# Designing a nanobody against the 13 kDa ribonucleoprotein-associated protein

The target is the eukaryotic 13 kDa ribonucleoprotein-associated protein: MSAPNPKAFPLADAALTQQILDVVQQAANLRQLKKGANEATKTLNRGISEFIIMAADCEPIEILLHLPLLCEDKNVPYVFVPSRVALGRACGVSRPVIAASITTNDASAIKTQIYAVKDKIETLLI

The starting nanobody, numbered sequentially rather than by an antibody scheme: QVQLQESGGGLVQAGGSLRLSCTVSGRTSSDFLMGWFRQAAGKGREFVAAMDWSSGSAYHTDSVKGRFTISKDSAKNTMYLQMNSLKPEDTAVYYCAHWSLRLDGGRLVAVHNWGQGTQVTVSS

Here is the predicted structure of the unmutated complex.
């Protein structure tokens, strides 16, 4: 692993990364996940995103950087994880994924886990 | 310290075209993004298009892809949004945005600025 891209802020540490990827996998199984930068953008524009995950090893990373701005405008937490390959596996696909969105469902079986992750991400954004 | 001035909005018939402009002034880094967001009456602000200033790489949201084109003129410090095949649902206030990440005392800080907006109205 090369050094993390400084534009990938905030970057989750190893423990938070594993927690995020576990939630992503569960969200994919429950169909509470949208994959891809364009799909993530749509969820933010529609107001149905709980939080946004991006991959810090996206090249060029600038293709993601409208997402932090849109998230701040919508008051939606966002975070980078180190690997687009790991994010892709968590999303349930065999290709790399550079961005994903956990979508809102008030009746979700994983609502508590989603909110725990959101709280941790919000402390990183201060 | 960055100032953004939009222009080019107006009233246009469906199927028509407009070109929006955003002039950037003040202190900027050389490594920043610019983009267009829009806000329809009673709705939240939504992303339209963005461009990495140095490389010129551009990204458009799916609803405008193929109809809108973001571009720049570096000599004039101006970004453009060419809007073709306009539809009534494109009616909104369009905002220019400028943002970058800056290292401040060893800590990464996001810096962003918005213009005051320009109205685009597309009649049926």
């Amino acid at each position: 692993m090369s050094a993390p891209n400084p534009k990938a802020f905030p970057l989750a540490d190893a423990a938070l990364t594993q927690q995020i990827l576990d939630v992503v996998q569960q969200a994919a199984n429950l169909r509470q996940l949208k994959k891809g930068a364009n799909e993530a953008t749509k969820t933010l524009n529609r107001g149905i995103s709980e939080f946004i995950i991006m991959a810090a090893d996206c090249e060029p990373i600038e293709i993601l950087l409208h997402l932090p701005l849109l998230c701040e405008d919508k008051n939606v937490p966002y975070v980078f994880v180190p690997s687009r390959v790991a994010l892709g596996r968590a999303c349930g696909v065999s290709r790399p994924v550079i961005a994903a969105s956990i979508t809102t469902n008030d009746a979700s079986a994983i609502k508590t886990q989603i909110y725990a992750v959101k709280d941790k991400i919000e402390t990183l954004l201060i | 310290q960055v100032q953004l001035q939009e222009s080019g909005g107006g009233l246009v018939q469906a199927g028509g075209s407009l070109r929006l402009s955003c002039t950037v002034s003040g202190r900027t880094s050389s490594d920043f993004l610019m983009g267009w967001f829009r806000q329809a009456a009673g709705k939240g602000r939504e992303f339209v298009a963005a461009m990495d200033w140095s490389s010129g790489s551009a990204y458009h949201t799916d609803s405008v892809k193929g109809r809108f084109t973001i571009s720049k003129d570096s000599a004039k410090n101006t970004m453009y949004l060419q809007m073709n095949s306009l539809k009534p649902e494109d009616t909104a206030v369009y905002y220019c945005a400028h943002w970058s990440l800056r290292l401040d005392g060893g800590r990464l800080v996001a810096v962003h600025n918005w213009g005051q907006g320009t109205q685009v109205t597309v009649s049926s």

All structures and binding outcomes here come from computation, not from measurement.

1. What does Trp99→Leu + Ala110→Pro do in CDR3? Trp99 lies against the target's Leu65, His66 and Leu69 and hydrogen-bonds to the Leu65 backbone, while Ala110 grazes target Glu72. The variant ranks higher and becomes the current lead. Leu99 meets target Pro68, Leu69 and Glu72, and Pro110 reaches target Leu125. CDR2 gains contacts, while the framework loses those to target Asn38 and Asn45. Better nonpolar packing may be the reason, though neither mutation can be credited alone.

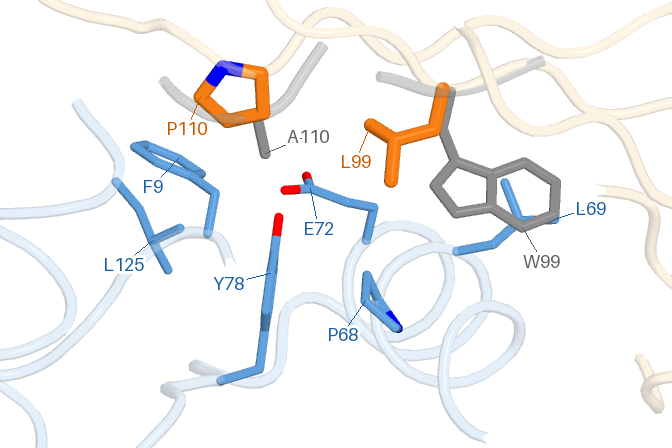
Trp99→Leu + Ala110→Pro, with the old binder laid onto the new pose: old side chains gray, new ones orange, and target residues including Pro68, Leu69, Glu72 and Leu125 blue. Only one of the repeated predictions is pictured each time, with dashes for its possible hydrogen bonds; the text counts only contacts that most of the models share.

2. How does Ser54→Asn + Asp104→Arg fare? Ser54 in CDR2 only brushes target Lys7, and Asp104 in CDR3 has no lasting contact with the target. The pair ranks far lower and is dropped. No reliable binding pose emerges, and the sparse original contacts do not explain why.

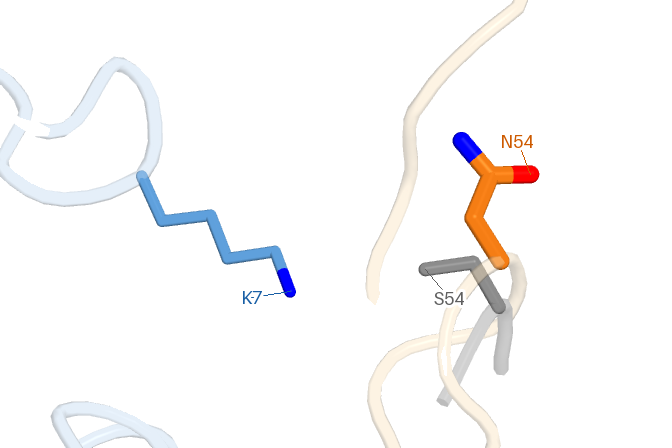
Ser54→Asn beside target Lys7.

3. What happens with Ser57→Phe? This small CDR2 residue rests against target Glu62. The mutation is predicted to stabilize the complex greatly, and it joins the current lead. Phe57 keeps the Glu62 contact and adds target Ile63, so the ring probably covers a hydrophobic surface that serine cannot reach.

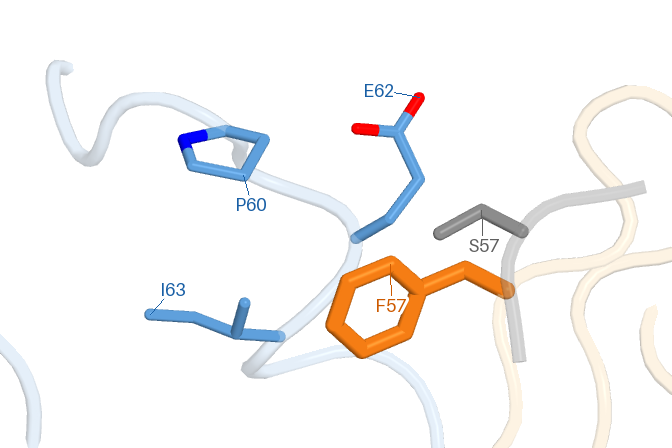
Ser57→Phe with target Pro60, Glu62 and Ile63.

4. What about Phe57→Tyr + Pro110→Glu? In the current lead, Phe57 covers target Glu62 and Ile63, and Pro110 sits against target Phe9 and Leu125. This variant ranks far lower and cannot be placed on the target with confidence. A charge may be unwelcome beside Phe9 and Leu125, although the added tyrosine hydroxyl could also contribute.

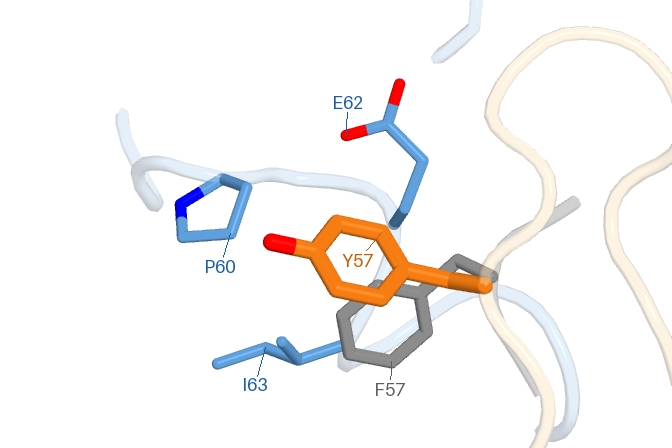
Phe57→Tyr, laid onto the earlier pose, with target Pro60, Glu62 and Ile63.

5. How does the complex respond to Ser55→Asp? Ser55 in CDR2 touches target Glu62. Strong destabilization is predicted, and the binding pose becomes uncertain. Repulsion between the two carboxylates is one possible cause, and the extra bulk is another.

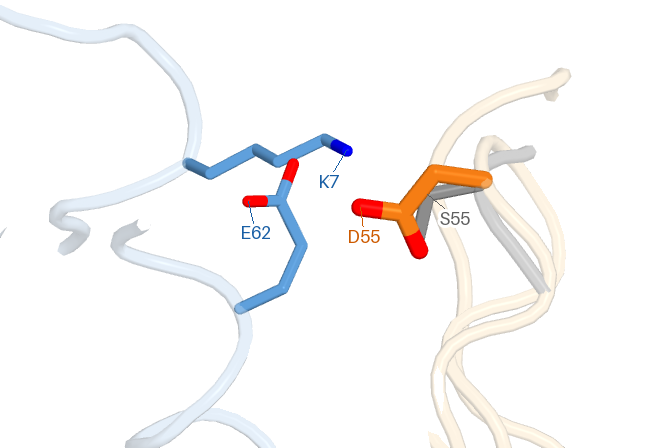
Ser55→Asp, laid onto the earlier pose, near target Lys7 and Glu62.

6. And what of Ser55→Asn? The same serine beside target Glu62 now gives way to a neutral amide. It too ranks far lower, with no dependable pose, so Ser55 stays. Charge alone cannot account for both results, which suggests that this spot needs serine's small size or the loop shape it allows.

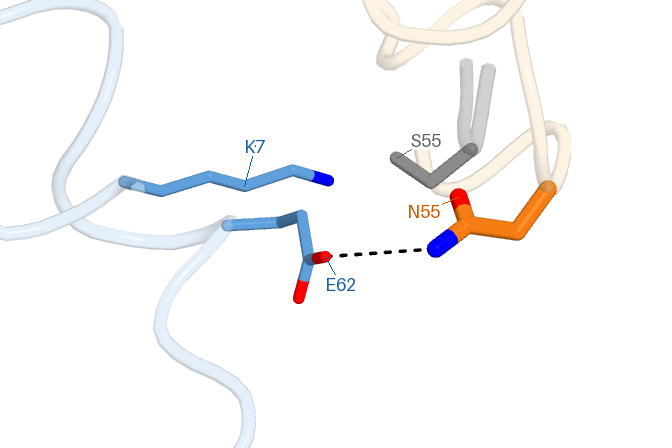
Ser55→Asn near target Lys7 and Glu62.

7. What does Pro110→Asn change? The proline nestles against target Phe9 and Leu125. The variant ranks far below the current lead and has no well-defined pose. Both polar replacements at this position have now fared poorly, this one with no second mutation involved. Proline probably helps through its nonpolar ring, its restraint on the CDR3 backbone, or both.

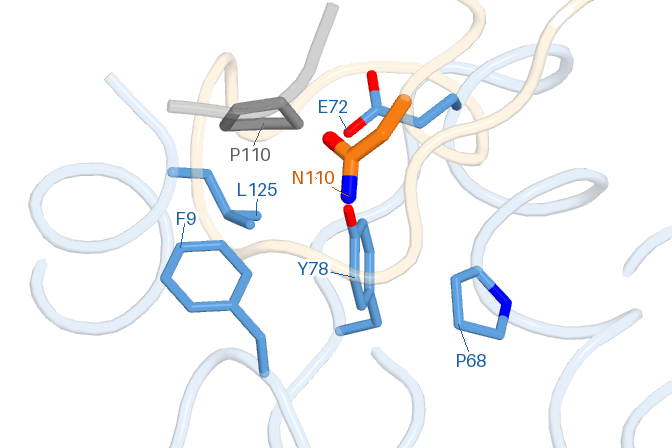
Pro110→Asn, laid onto the earlier pose, among target residues including Phe9, Glu72 and Leu125.

8. Where does Leu99→Arg + Arg107→Tyr land? Leu99 contacts target Pro68, Leu69 and Glu72, while Arg107 in CDR3 hydrogen-bonds to the backbone of target Thr123 and Ile126. The ranking is about unchanged, and the current lead stays. Arg99 forms a salt bridge with target Glu72, as does binder Asp62 with target Lys42. However, Tyr107 finds no steady partner, and several contacts vanish, including that of Pro110 with target Leu125. The gains and losses may simply cancel.

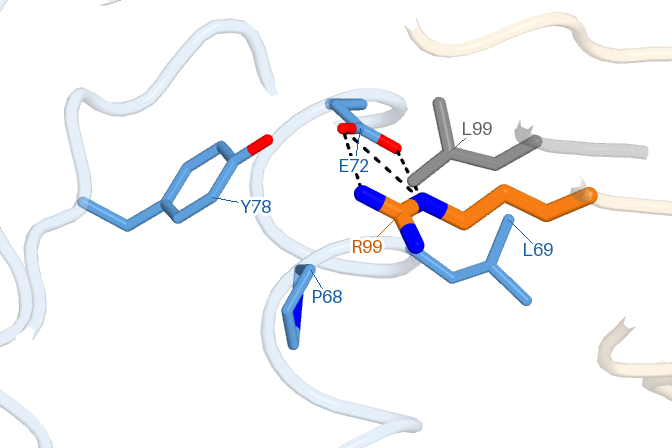
Leu99→Arg with target Pro68, Leu69, Glu72 and Tyr78.

9. What is the effect of Gly35→Tyr? This CDR1 glycine makes only glancing contact with target Leu69. The mutation is predicted to destabilize the complex severely, leaving no trustworthy pose. A large ring may not fit here, either against the target helix or among the nanobody's own side chains.

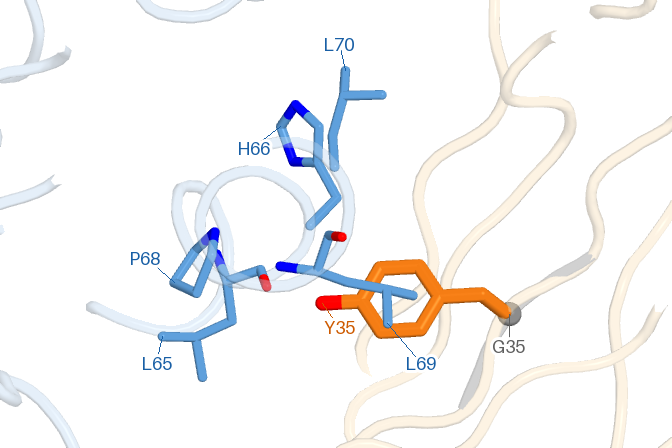
Gly35→Tyr, laid onto the earlier pose, facing target residues including His66, Leu69 and Leu70.

10. How does Leu108→His compare? Leu108 in CDR3 leans on target Phe9. The variant ranks far lower, even though His108 still touches that ring. The more polar histidine is probably a poorer partner for phenylalanine and costs more to remove from water, so keeping a contact need not preserve its value.

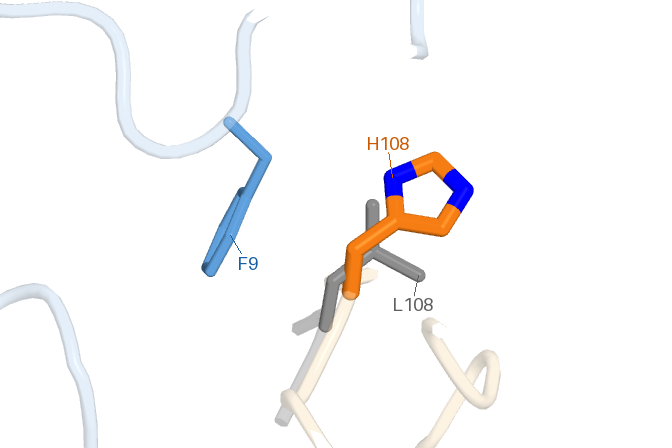
Leu108→His beside target Phe9.

11. What comes of Phe57→His? The phenyl ring lies over target Glu62 and Ile63. The two designs rank about level, and Phe57 is retained. His57 holds both contacts and adds a hydrogen bond to the Glu62 backbone. Either ring seems to serve, perhaps because the new bond offsets histidine's lower hydrophobicity.

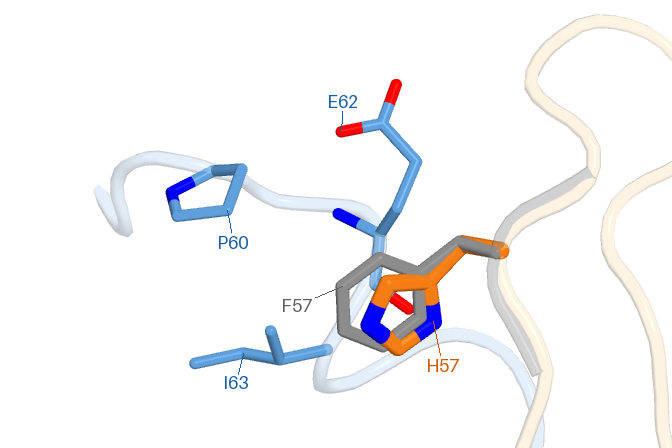
Phe57→His with target Pro60, Glu62 and Ile63.

12. What does Arg107→Val do? The arginine hydrogen-bonds to the backbone of Thr123 and Ile126 at the target's C-terminus. A large destabilization is predicted, so arginine stays. Val107 makes no persistent target contact. The likely cost is the lost bonds, since a long, positive donor suits the exposed carbonyls at a helix end and valine's side chain cannot bond to them.

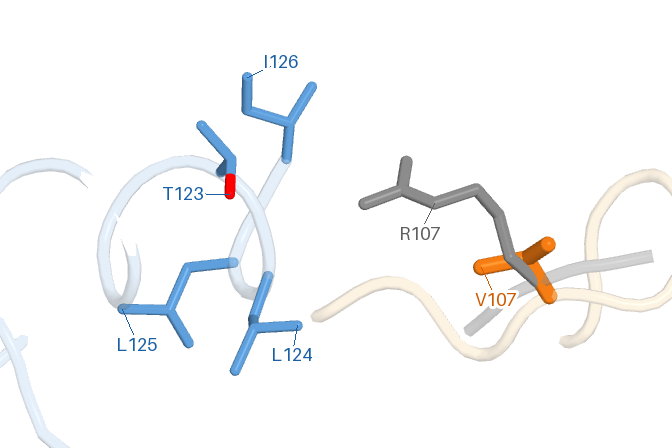
Arg107→Val with target Thr123, Leu124, Leu125 and Ile126.

13. How does His112→Met turn out? His112 in CDR3 sits against target Glu72 and Asp73. The variant ranks far higher and takes over as the current lead. Met112 keeps both neighbors and also reaches target Leu69, plausibly because a flexible, nonpolar chain fits this helix face better. Elsewhere, binder Val109 picks up target Ile126, while binder Phe37 loses target Leu70 and binder Tyr59 loses a hydrogen bond to target Asn38.

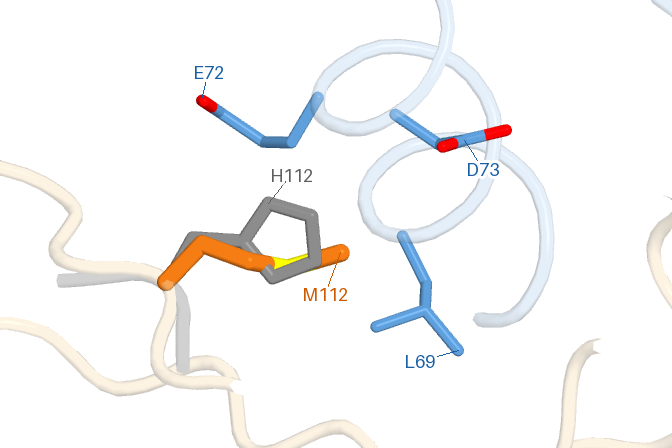
His112→Met with target Leu69, Glu72 and Asp73.

14. What follows from Asp31→Ala? In the current lead, this CDR1 aspartate is only just within reach of target Lys7. The ranking hardly moves, and the mutation is not kept. Ala31 has no stable target contact. Although Asp31 forms a salt bridge with Lys7 in the starting design, it appears to contribute little by this stage.

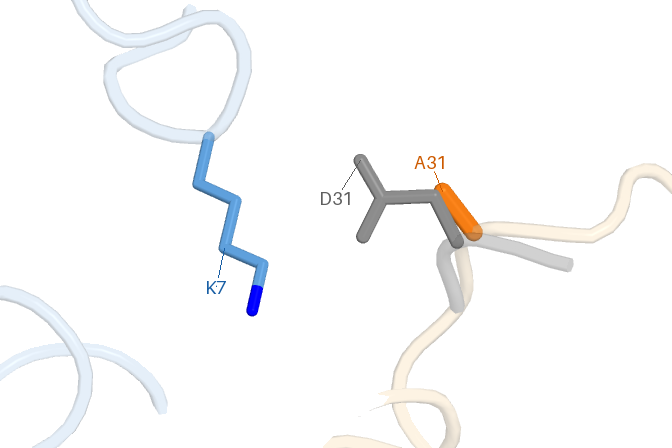
Asp31→Ala near target Lys7.

15. What happens with Leu33→Phe + Tyr59→Val? Leu33 in CDR1 touches target Leu65, and Tyr59 in CDR2 touches target His66. Together the mutations rank far lower. Both positions keep their partners, with Phe33 adding target Leu69 and Val59 adding target Ile63. Yet binder Asp52, Ser55 and Met112 lose contact with target Leu65, Glu62 and Asp73, respectively. The new shapes may disturb the surrounding fit, but their effects cannot be separated.

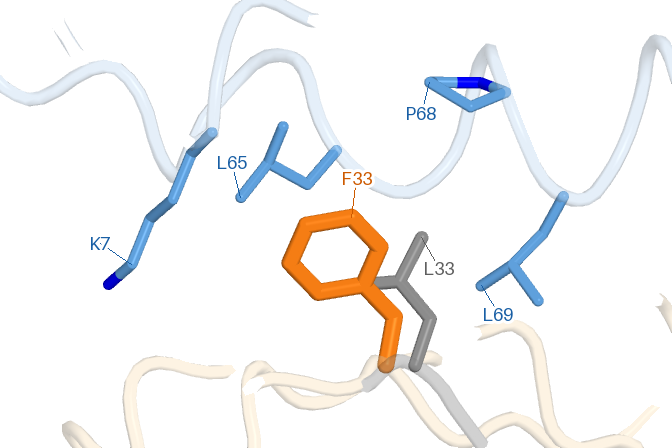
Leu33→Phe with target Lys7, Leu65, Pro68 and Leu69.

16. How does Gly35→Asp + Tyr59→Phe fare? Gly35 skims target Leu69, and Tyr59 rests on target His66. The pair is predicted to destabilize the complex sharply and yields no reliable pose. As with tyrosine at position 35, crowding is plausible, here with a charge beside a leucine as well. Loss of the Tyr59 hydroxyl may also matter.

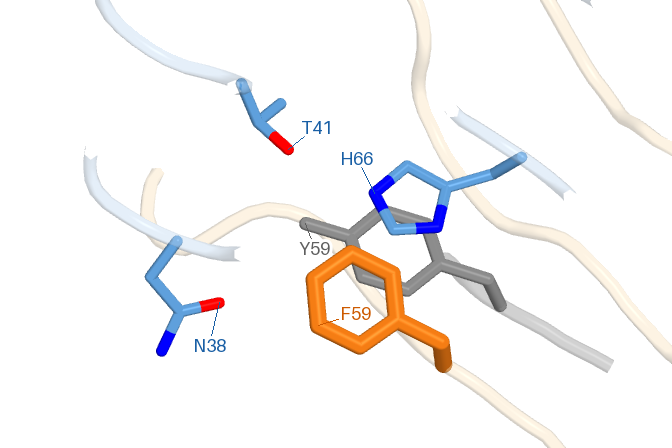
Tyr59→Phe with target Asn38, Thr41 and His66.

The best design overall is variant 13, which carries Ser57→Phe + Trp99→Leu + Ala110→Pro + His112→Met. It ranks far higher than the start, and its interface is predicted with confidence.

Its sequence: QVQLQESGGGLVQAGGSLRLSCTVSGRTSSDFLMGWFRQAAGKGREFVAAMDWSSGFAYHTDSVKGRFTISKDSAKNTMYLQMNSLKPEDTAVYYCAHLSLRLDGGRLVPVMNWGQGTQVTVSS

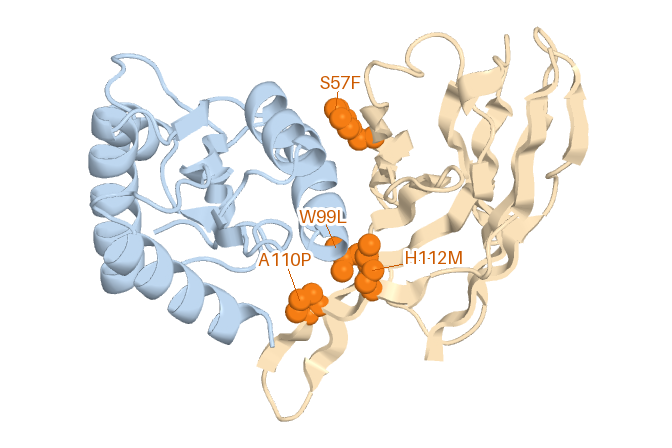
The final complex, with the target pale blue, the binder pale orange and the side chains that differ from the start as orange spheres.

So what does this target want from a binder? The predictions favor nonpolar coverage of its helical stretch from Glu62 to Asp73. Binder Leu99, Met112 and Phe37 gather around target Leu69, while binder Leu33 meets target Leu65, and binder Phe47 and Tyr59 meet target His66. At one end, a ring at binder position 57, either Phe or His, covers target Ile63. At the other, binder Arg45 forms a salt bridge with target Asp73.

At a second patch, formed by target Phe9 and the C-terminus, the predictions favor a hydrophobic stretch of CDR3, with Leu108, Val109 and Pro110, next to an Arg107 that can hydrogen-bond to the target backbone.

They disfavor polar replacements at binder positions 108 and 110, a short nonpolar residue at 107, Asp or Asn in place of Ser55, and bulk at Gly35. Keeping Leu33 and Tyr59 is the cautious choice, though the evidence there comes only from paired mutations.